Researcher: The binder covers a surface made mostly of strands and their adjoining loops on a 4'-phosphopantetheinyl transferase domain-containing protein from Acinetobacter.

The target sequence is: MEFAKHEHGKPYLLNHTLHFNHSHSQQYYALALSERIKDIGIDVEELDRKVRLDSLAQHAFHSDEYATWQSLEQDREYWFKVWTTKEAVLKASGLGIRLDLNTLNTQAHPTNQGGLCSHELIGTFAYQNFVLGNMILTVAWRSEQSCRGFQFPSIQIHSLDR

The starting minibinder, 65 residues long, is: MKIYIYIYIIIMKSSILVGPFISDDGKERYAVLAVKPDNLDDYILLSVPPEELDEAIKEAEEFLK

Predicted structure:
Amino acid sequence: MEFAKHEHGKPYLLNHTLHFNHSHSQQYYALALSERIKDIGIDVEELDRKVRLDSLAQHAFHSDEYATWQSLEQDREYWFKVWTTKEAVLKASGLGIRLDLNTLNTQAHPTNQGGLCSHELIGTFAYQNFVLGNMILTVAWRSEQSCRGFQFPSIQIHSLDR
Amino acid sequence: MKIYIYIYIIIMKSSILVGPFISDDGKERYAVLAVKPDNLDDYILLSVPPEELDEAIKEAEEFLK
Repeated sequence: MEFAKHEHGKPYLLNHTLHFNHSHSQQYYALALSERIKDIGIDVEELDRKVRLDSLAQHAFHSDEYATWQSLEQDREYWFKVWTTKEAVLKASGLGIRLDLNTLNTQAHPTNQGGLCSHELIGTFAYQNFVLGNMILTVAWRSEQSCRGFQFPSIQIHSLDR
Repeated sequence: MKIYIYIYIIIMKSSILVGPFISDDGKERYAVLAVKPDNLDDYILLSVPPEELDEAIKEAEEFLK
């Protein structure tokens, strides 16, 4: 879904197509941009955020994700990897109605920082996770919009303090 | 043809984000984002060539007033 936040457009806004998604946490703001990938989502969280991890996971995690998290002795980083991946994929999907999150298997890997996530209702999404200090960030996009065969997008991350 | 995703991260002390990128036509552009501090769904995002950057920043500042 394209978001037209404000229609008082300047001519240069109307002449350039830019797809985007954004996310905020307690300390961070993140913006993802692409000229070519329409269905893109991003989510950011602090790894030390106070959350009732097990309570949320019992409702929101797919059984495979929950089992993996338990095998990792309830590792916090893995929990947030699953969570931010679900959020980014849902945002990229543009679905107006939330899925039952426990039916969305991110297939998040214990150590790898990316993957594919498929669901019957939304299709297939690629994602990549970044752990940067106290922050985890996940970007997700509809797989066929970047990968017409074997080209993955070039992901460039800029940390801006201005 | 390469496909790019540009990601910009700031500490939420700043109301305006300015991020350079290279457009598909090979030309440099700037994304200028301003987000209202009391409503993060209330924002403006501009994409401008370098010569219009100062004007875009000014527009972002006006949006925040």

How do they meet?

Modeller: The binder's first strand lies between two target strands, bonding through its backbone to the stretch from Tyr29 to Leu33 on one side and Ser154 to Leu160 on the other. Every structure and outcome here comes from computation, with no affinity measured. Each variant is compared with the incumbent, the best design so far.

Researcher: What does Leu17Val do in the binder's second strand?

Modeller: It is predicted to be tolerated. Leucine rests against target Leu160, while valine meets target Tyr29 and Leu31, and binder Met12 loses some contacts. One nonpolar contact seems to replace another, and the starting design remains the incumbent.

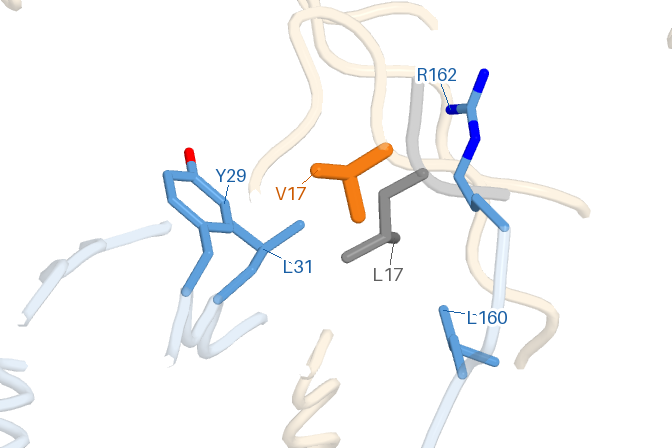
Leu17Val near target Tyr29, Leu31 and Leu160, with the old side chain gray, the new one orange and target residues blue. Each close-up shows one of several predicted models, with close polar atoms joined by dashes; a bond that most other predictions lack is treated as absent in the text.

Researcher: And Ile5Trp/Ile9Thr, both in the first strand?

Modeller: The pair is predicted to be tolerated and is not kept. Ile5 sits among target Ile37, Ile40 and Trp141, whereas Trp5 lies by target Phe130, Leu137 and Val139 and takes the backbone partners of binder Ile7. Thr9 trades isoleucine's contacts with target Met135 and Leu137 for a hydrogen bond to target Asp161. The strand apparently slides into another register.

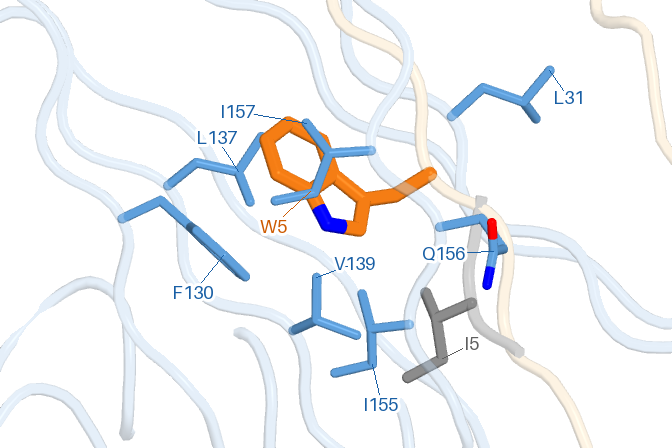
Ile5Trp with target Phe130, Leu137, Val139 and Ile157, the old binder superimposed on the new pose.

Researcher: What about Tyr4Gln/Asp41Trp?

Modeller: The prediction is that these are tolerated, leaving the incumbent in place. Gln4 keeps the backbone hydrogen bond to target Ser34 and replaces the ring's contacts with target Ser154 and Gln156 by a hydrogen bond to the latter. In a binder loop, Asp41 has no lasting partner and Trp41 only grazes target Gly9.

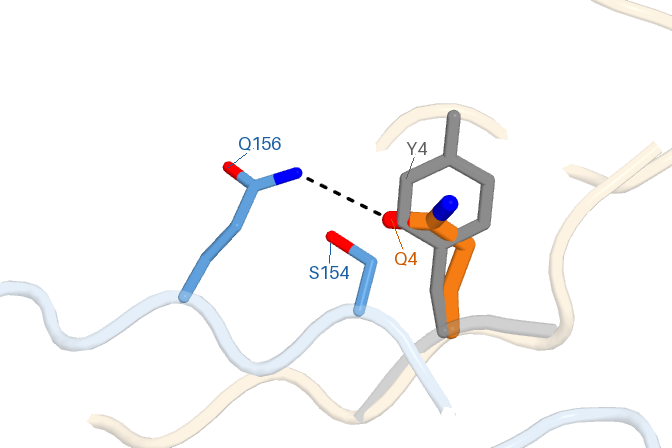
Tyr4Gln beside target Ser154 and Gln156.

Researcher: How does Phe21Leu fare in the second strand?

Modeller: It is predicted to be damaging. Phenylalanine lies against target His16, Leu18 and Glu35, but leucine only brushes target Leu33 and Glu35. The smaller side chain probably cannot span this patch.

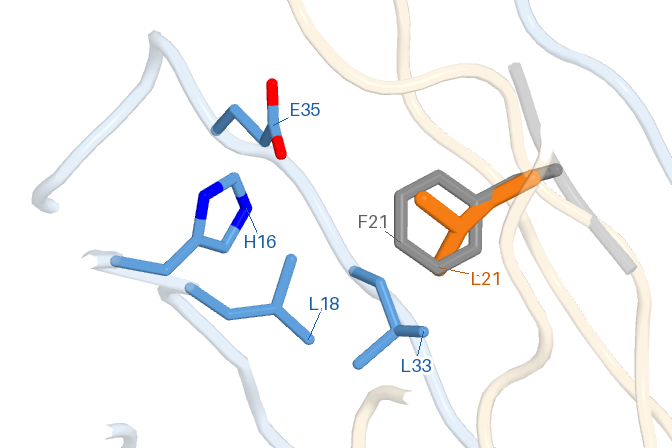
Phe21Leu with target His16, Leu18, Leu33 and Glu35.

Researcher: And Leu40Tyr, in a binder loop?

Modeller: This substitution is predicted to be advantageous and gives a new incumbent. Leucine touches target His24, and tyrosine keeps that contact while reaching target Tyr29. A broad ring plausibly suits two aromatic neighbours.

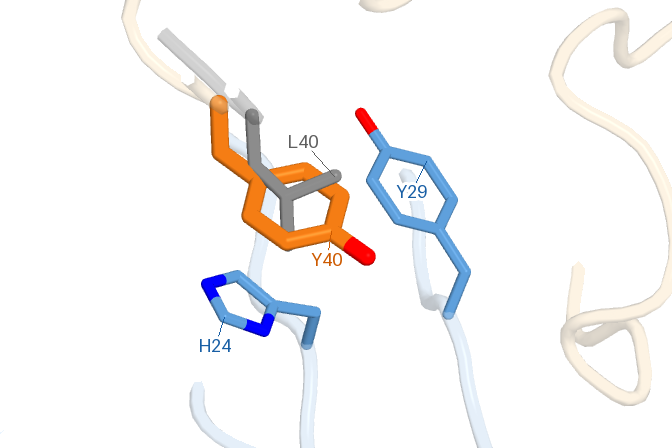
Leu40Tyr beside target His24 and Tyr29.

Researcher: What of Met12Gln, just beyond the first strand?

Modeller: It is predicted to be advantageous, so it joins Tyr40 in the incumbent. Glutamine keeps the backbone bond to target Gln27 and the contact with target Tyr28, but drops methionine's packing against target Gln27 and Tyr29. The contacts don't explain the gain, though an amide may suit this fairly polar target turn.

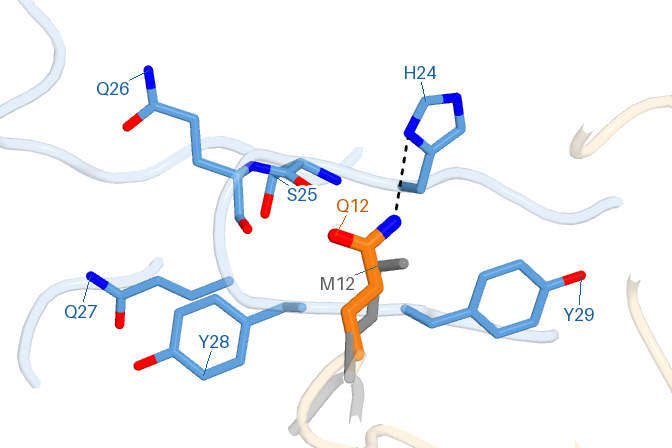
Met12Gln alongside target His24 through Tyr29.

Researcher: Does Leu46Asp in the fourth strand matter?

Modeller: It is predicted to be tolerated and is not adopted. Neither leucine nor aspartate holds a steady target contact here, which may be why the added charge makes little difference.

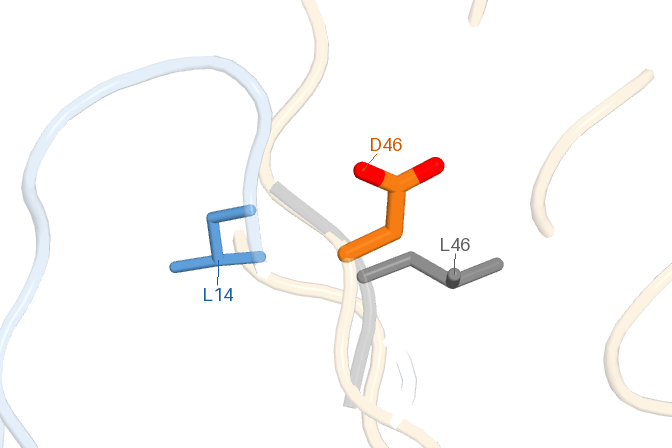
Leu46Asp shown with target Leu14.

Researcher: And next door, Ser47His?

Modeller: That one is predicted to be damaging. Serine only skims target Leu13 and Leu18, while histidine presses against target His16 and Leu18. More contact brings no benefit, and the contacts don't show why; the ring may be awkward to accommodate.

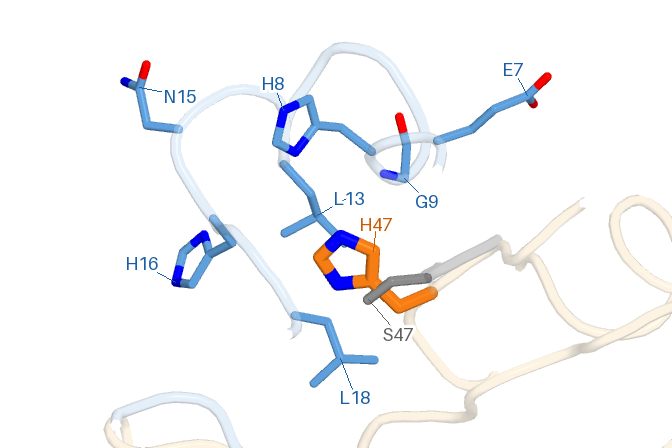
Ser47His with target Leu13, His16 and Leu18.

Researcher: What happens with Phe21Tyr/Tyr40Glu?

Modeller: Together they are predicted to be damaging. Tyr21 retains phenylalanine's contacts with target Leu18 and Glu35 but loses target Leu33. Glu40 hydrogen-bonds to target His24 but gives up the ring's contact with target Tyr29. Either loss could be responsible.

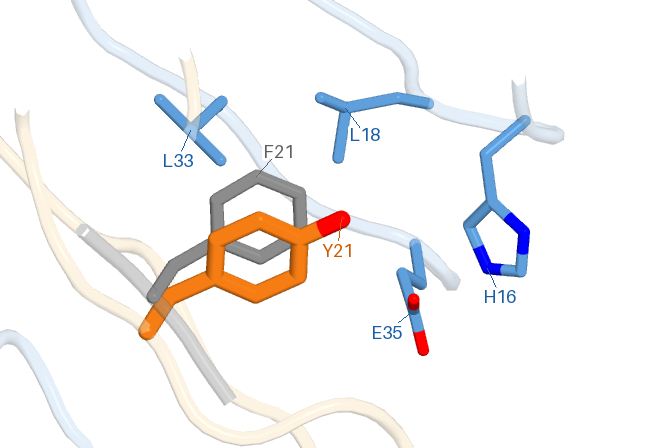
Phe21Tyr with target His16, Leu18, Leu33 and Glu35.

Researcher: Back in the first strand, what about Tyr6Val?

Modeller: The variant is predicted to be severely damaging. Valine keeps the backbone bond to target Leu33 but loses tyrosine's contact with target Gln156. Although valine generally favors strands, it seems too short to cover the neighbouring target strand.

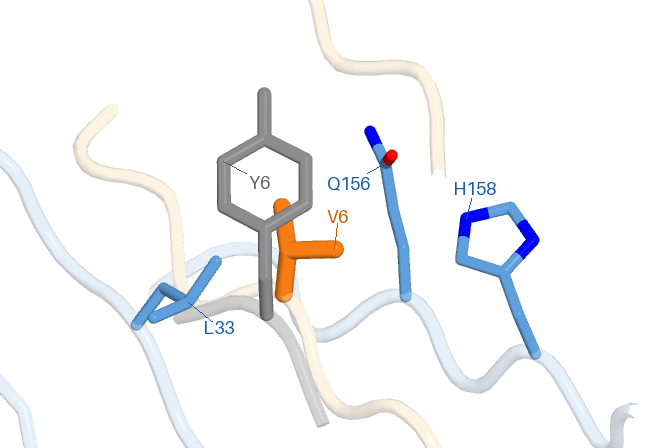
Tyr6Val near target Leu33, Gln156 and His158.

Researcher: And Tyr8Trp, two residues along?

Modeller: This too is predicted to be severely damaging. Tyrosine touches target Leu31, Leu33, His158 and Leu160, bridging both flanking strands. Tryptophan keeps the backbone bond to target Leu31 and all those contacts except Leu33. So small a change hardly explains the size of the drop, though the larger ring may fit poorly.

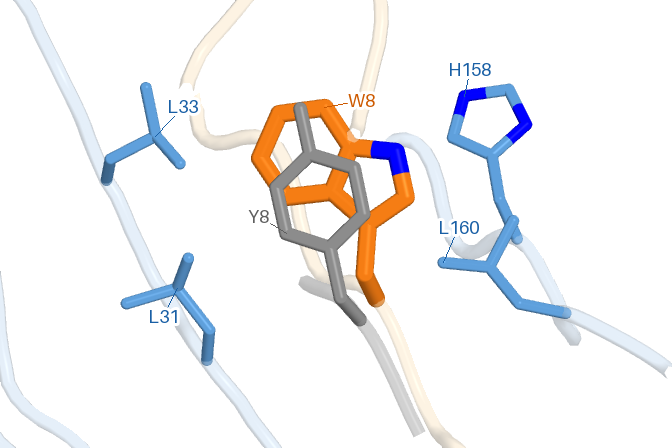
Tyr8Trp among target Leu31, Leu33, His158 and Leu160.

Researcher: How about Phe21Leu/Leu33Arg?

Modeller: Their combination is predicted to be heavily damaging. Leu21 loses phenylalanine's contacts with target Leu18 and Leu33. In the binder's third strand, Leu33 rests on target Tyr29 and Leu31; arginine still touches the leucine but hydrogen-bonds to target His22 and Tyr29, and the binder repositions. Phe21Leu alone costs less on the starting design, so a charge in this nonpolar patch probably adds to the harm.

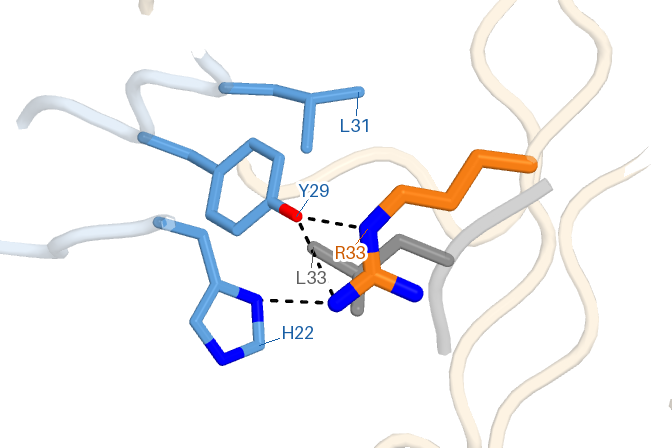
Leu33Arg with target His22, Tyr29 and Leu31.

Researcher: What does Tyr6His do?

Modeller: It is predicted to be damaging, though less so than valine. Histidine preserves the backbone bond to target Leu33 and the contact with target Gln156, and adds a hydrogen bond to target His158. Binder Gln12, however, loses its backbone bond to target Gln27. A smaller, more polar ring may replace only part of what tyrosine supplies.

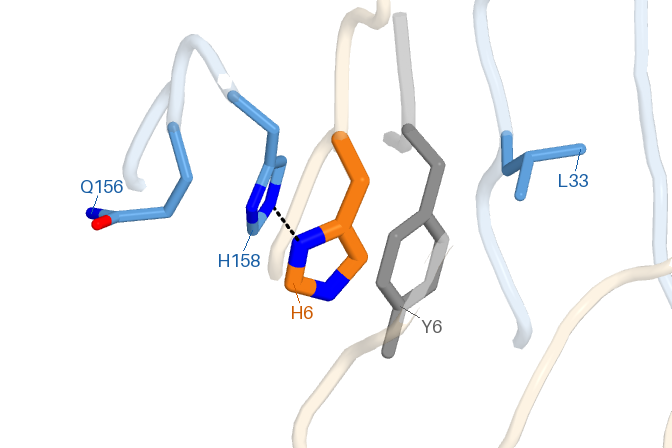
Tyr6His near target Leu33, Gln156 and His158.

Researcher: And Tyr8Gly?

Modeller: Removing that side chain is predicted to be damaging. The ring's contacts vanish, and the backbone bonds to target Tyr29 in place of Leu31, suggesting another slip in register. Since tryptophan fares worse still, this position seems to need a particular shape as well as bulk.

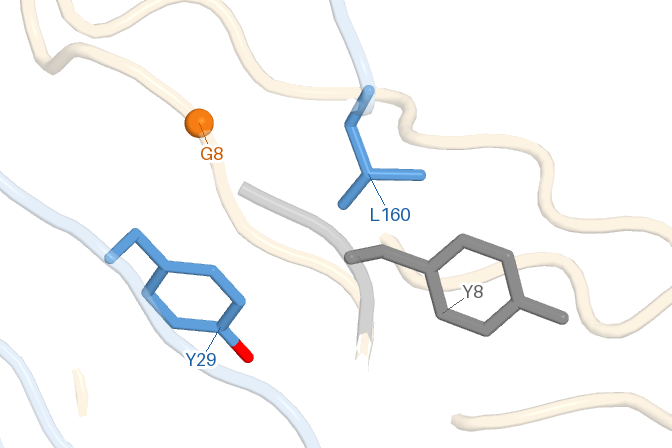
Tyr8Gly with target Tyr29 and Leu160, the old binder superimposed on the new pose.

Researcher: What about Ser14Glu, in the loop after that strand?

Modeller: It is predicted to be tolerated, and the incumbent stands. Serine grazes target Arg162, and glutamate makes fuller contact, while binder Ile10 loses its own contact with that arginine. Despite the opposite charges, no salt bridge appears.

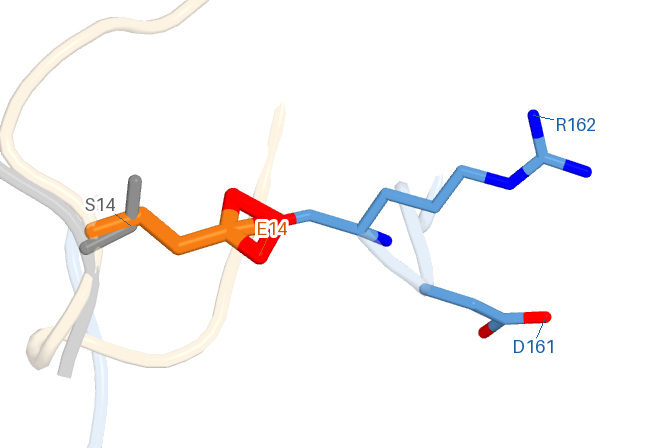
Ser14Glu near target Asp161 and Arg162.

Researcher: And Ile11Thr/Leu46Asp?

Modeller: The pair is predicted to be advantageous, and both enter the incumbent. At the end of the first strand, Ile11 has only glancing contacts, whereas Thr11 touches and hydrogen-bonds to target Asp161. Binder Gln12 also gains a hydrogen bond to the backbone of target Tyr28. Asp46, unlike leucine, touches target Met1. Because Leu46Asp alone changes little, threonine probably supplies the gain, keeping a branched, strand-friendly shape while offering a hydroxyl to the carboxylate.

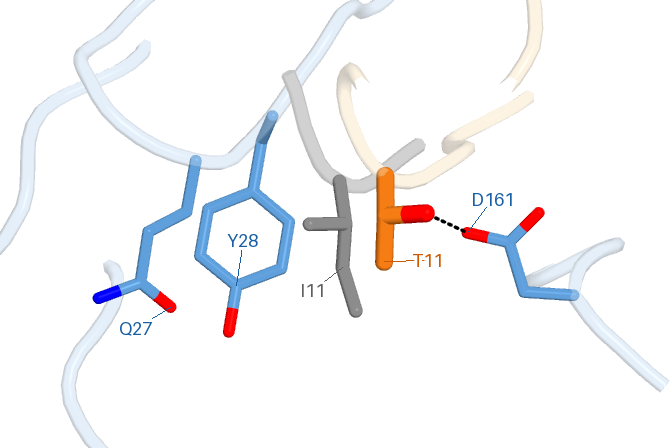
Ile11Thr with target Gln27, Tyr28 and Asp161.

Researcher: What follows from Thr11Ile/Tyr40Glu?

Modeller: These are predicted to be strongly damaging. Isoleucine still touches target Asp161 but cannot supply threonine's hydrogen bond. Glu40 again bonds to target His24 and loses target Tyr29, and binder Gln12 loses its hydrogen bonds to the backbone of target Ser25 and Tyr28.

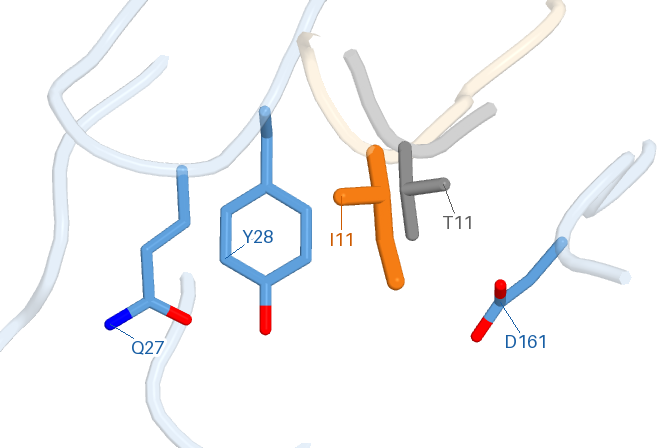
Thr11Ile with target Gln27, Tyr28 and Asp161.

Researcher: And Tyr40Glu by itself?

Modeller: Alone it is predicted to be damaging, but less so than the pair, which supports a contribution from Thr11. The hydrogen bond to target His24 apparently cannot repay the lost ring contact with target Tyr29. Binder Gln12 also loses its bond to target Tyr28.

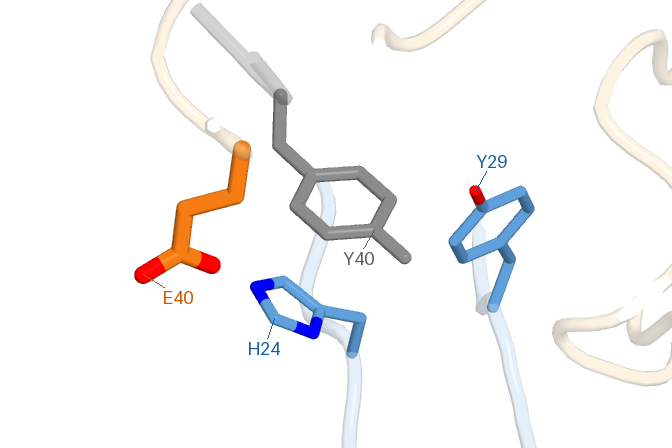
Tyr40Glu beside target His24 and Tyr29.

Researcher: What does Ile5Tyr do?

Modeller: It is predicted to be damaging. Tyrosine keeps isoleucine's nonpolar neighbours, including target Ile37, Ile40 and Trp141, and hydrogen-bonds to target Gln128. But the backbone bonds to target Ser154 and Gln156 disappear, and binder Ile3 loses contacts. A large ring here seems to disturb the strand pairing; the tolerated tryptophan variant, which also carries Thr9, adopts a different register.

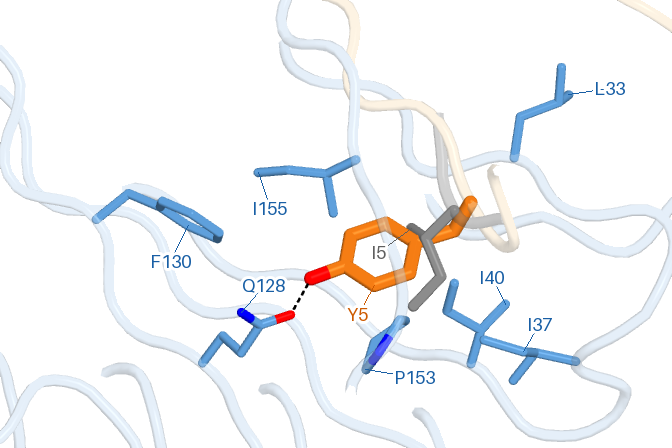
Ile5Tyr with target Ile37, Ile40, Gln128, Pro153 and Ile155.

Researcher: Which design is best overall?

Modeller: The one carrying Ile11Thr/Met12Gln/Leu40Tyr/Leu46Asp. It is predicted to be far better than the start, with a confidently modelled interface.

Its sequence is: MKIYIYIYIITQKSSILVGPFISDDGKERYAVLAVKPDNYDDYILDSVPPEELDEAIKEAEEFLK

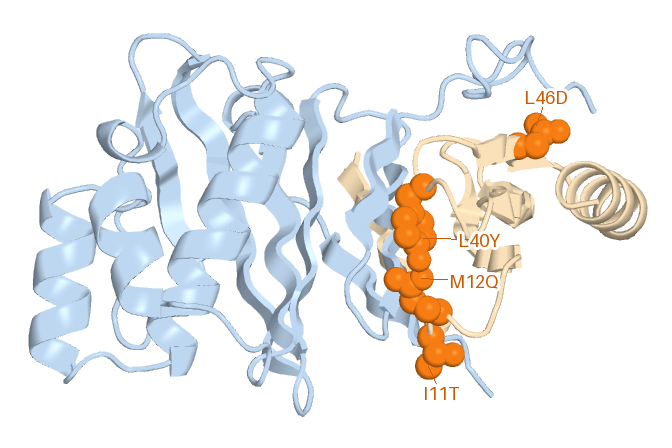
The final complex, with the target pale blue, the binder pale orange and the side chains that differ from the start as orange spheres.

Researcher: So what does this target want from a binder?

Modeller: The predictions favor a strand paired along both edges. Binder Ile5, Ile7 and Ile9 present branched nonpolar side chains to the target's hydrophobic residues, although Ile7 is never varied. On the opposite face, tyrosine is preferred at binder positions 6 and 8. At the strand's end, polar Thr11 and Gln12 suit target Asp161 and the turn around target Gln27.

Around that strand, they favor binder Phe21 over target Leu18, Tyr40 against target His24 and Tyr29, small Ser47 and probably a nonpolar residue at binder position 33. Binder positions 14, 17 and 46 accept the alternatives tried. The predictions discourage shrinking the binder's rings at 6, 8 and 21, enlarging the one at 8, and gaining a side-chain hydrogen bond at the expense of backbone pairing or aromatic packing.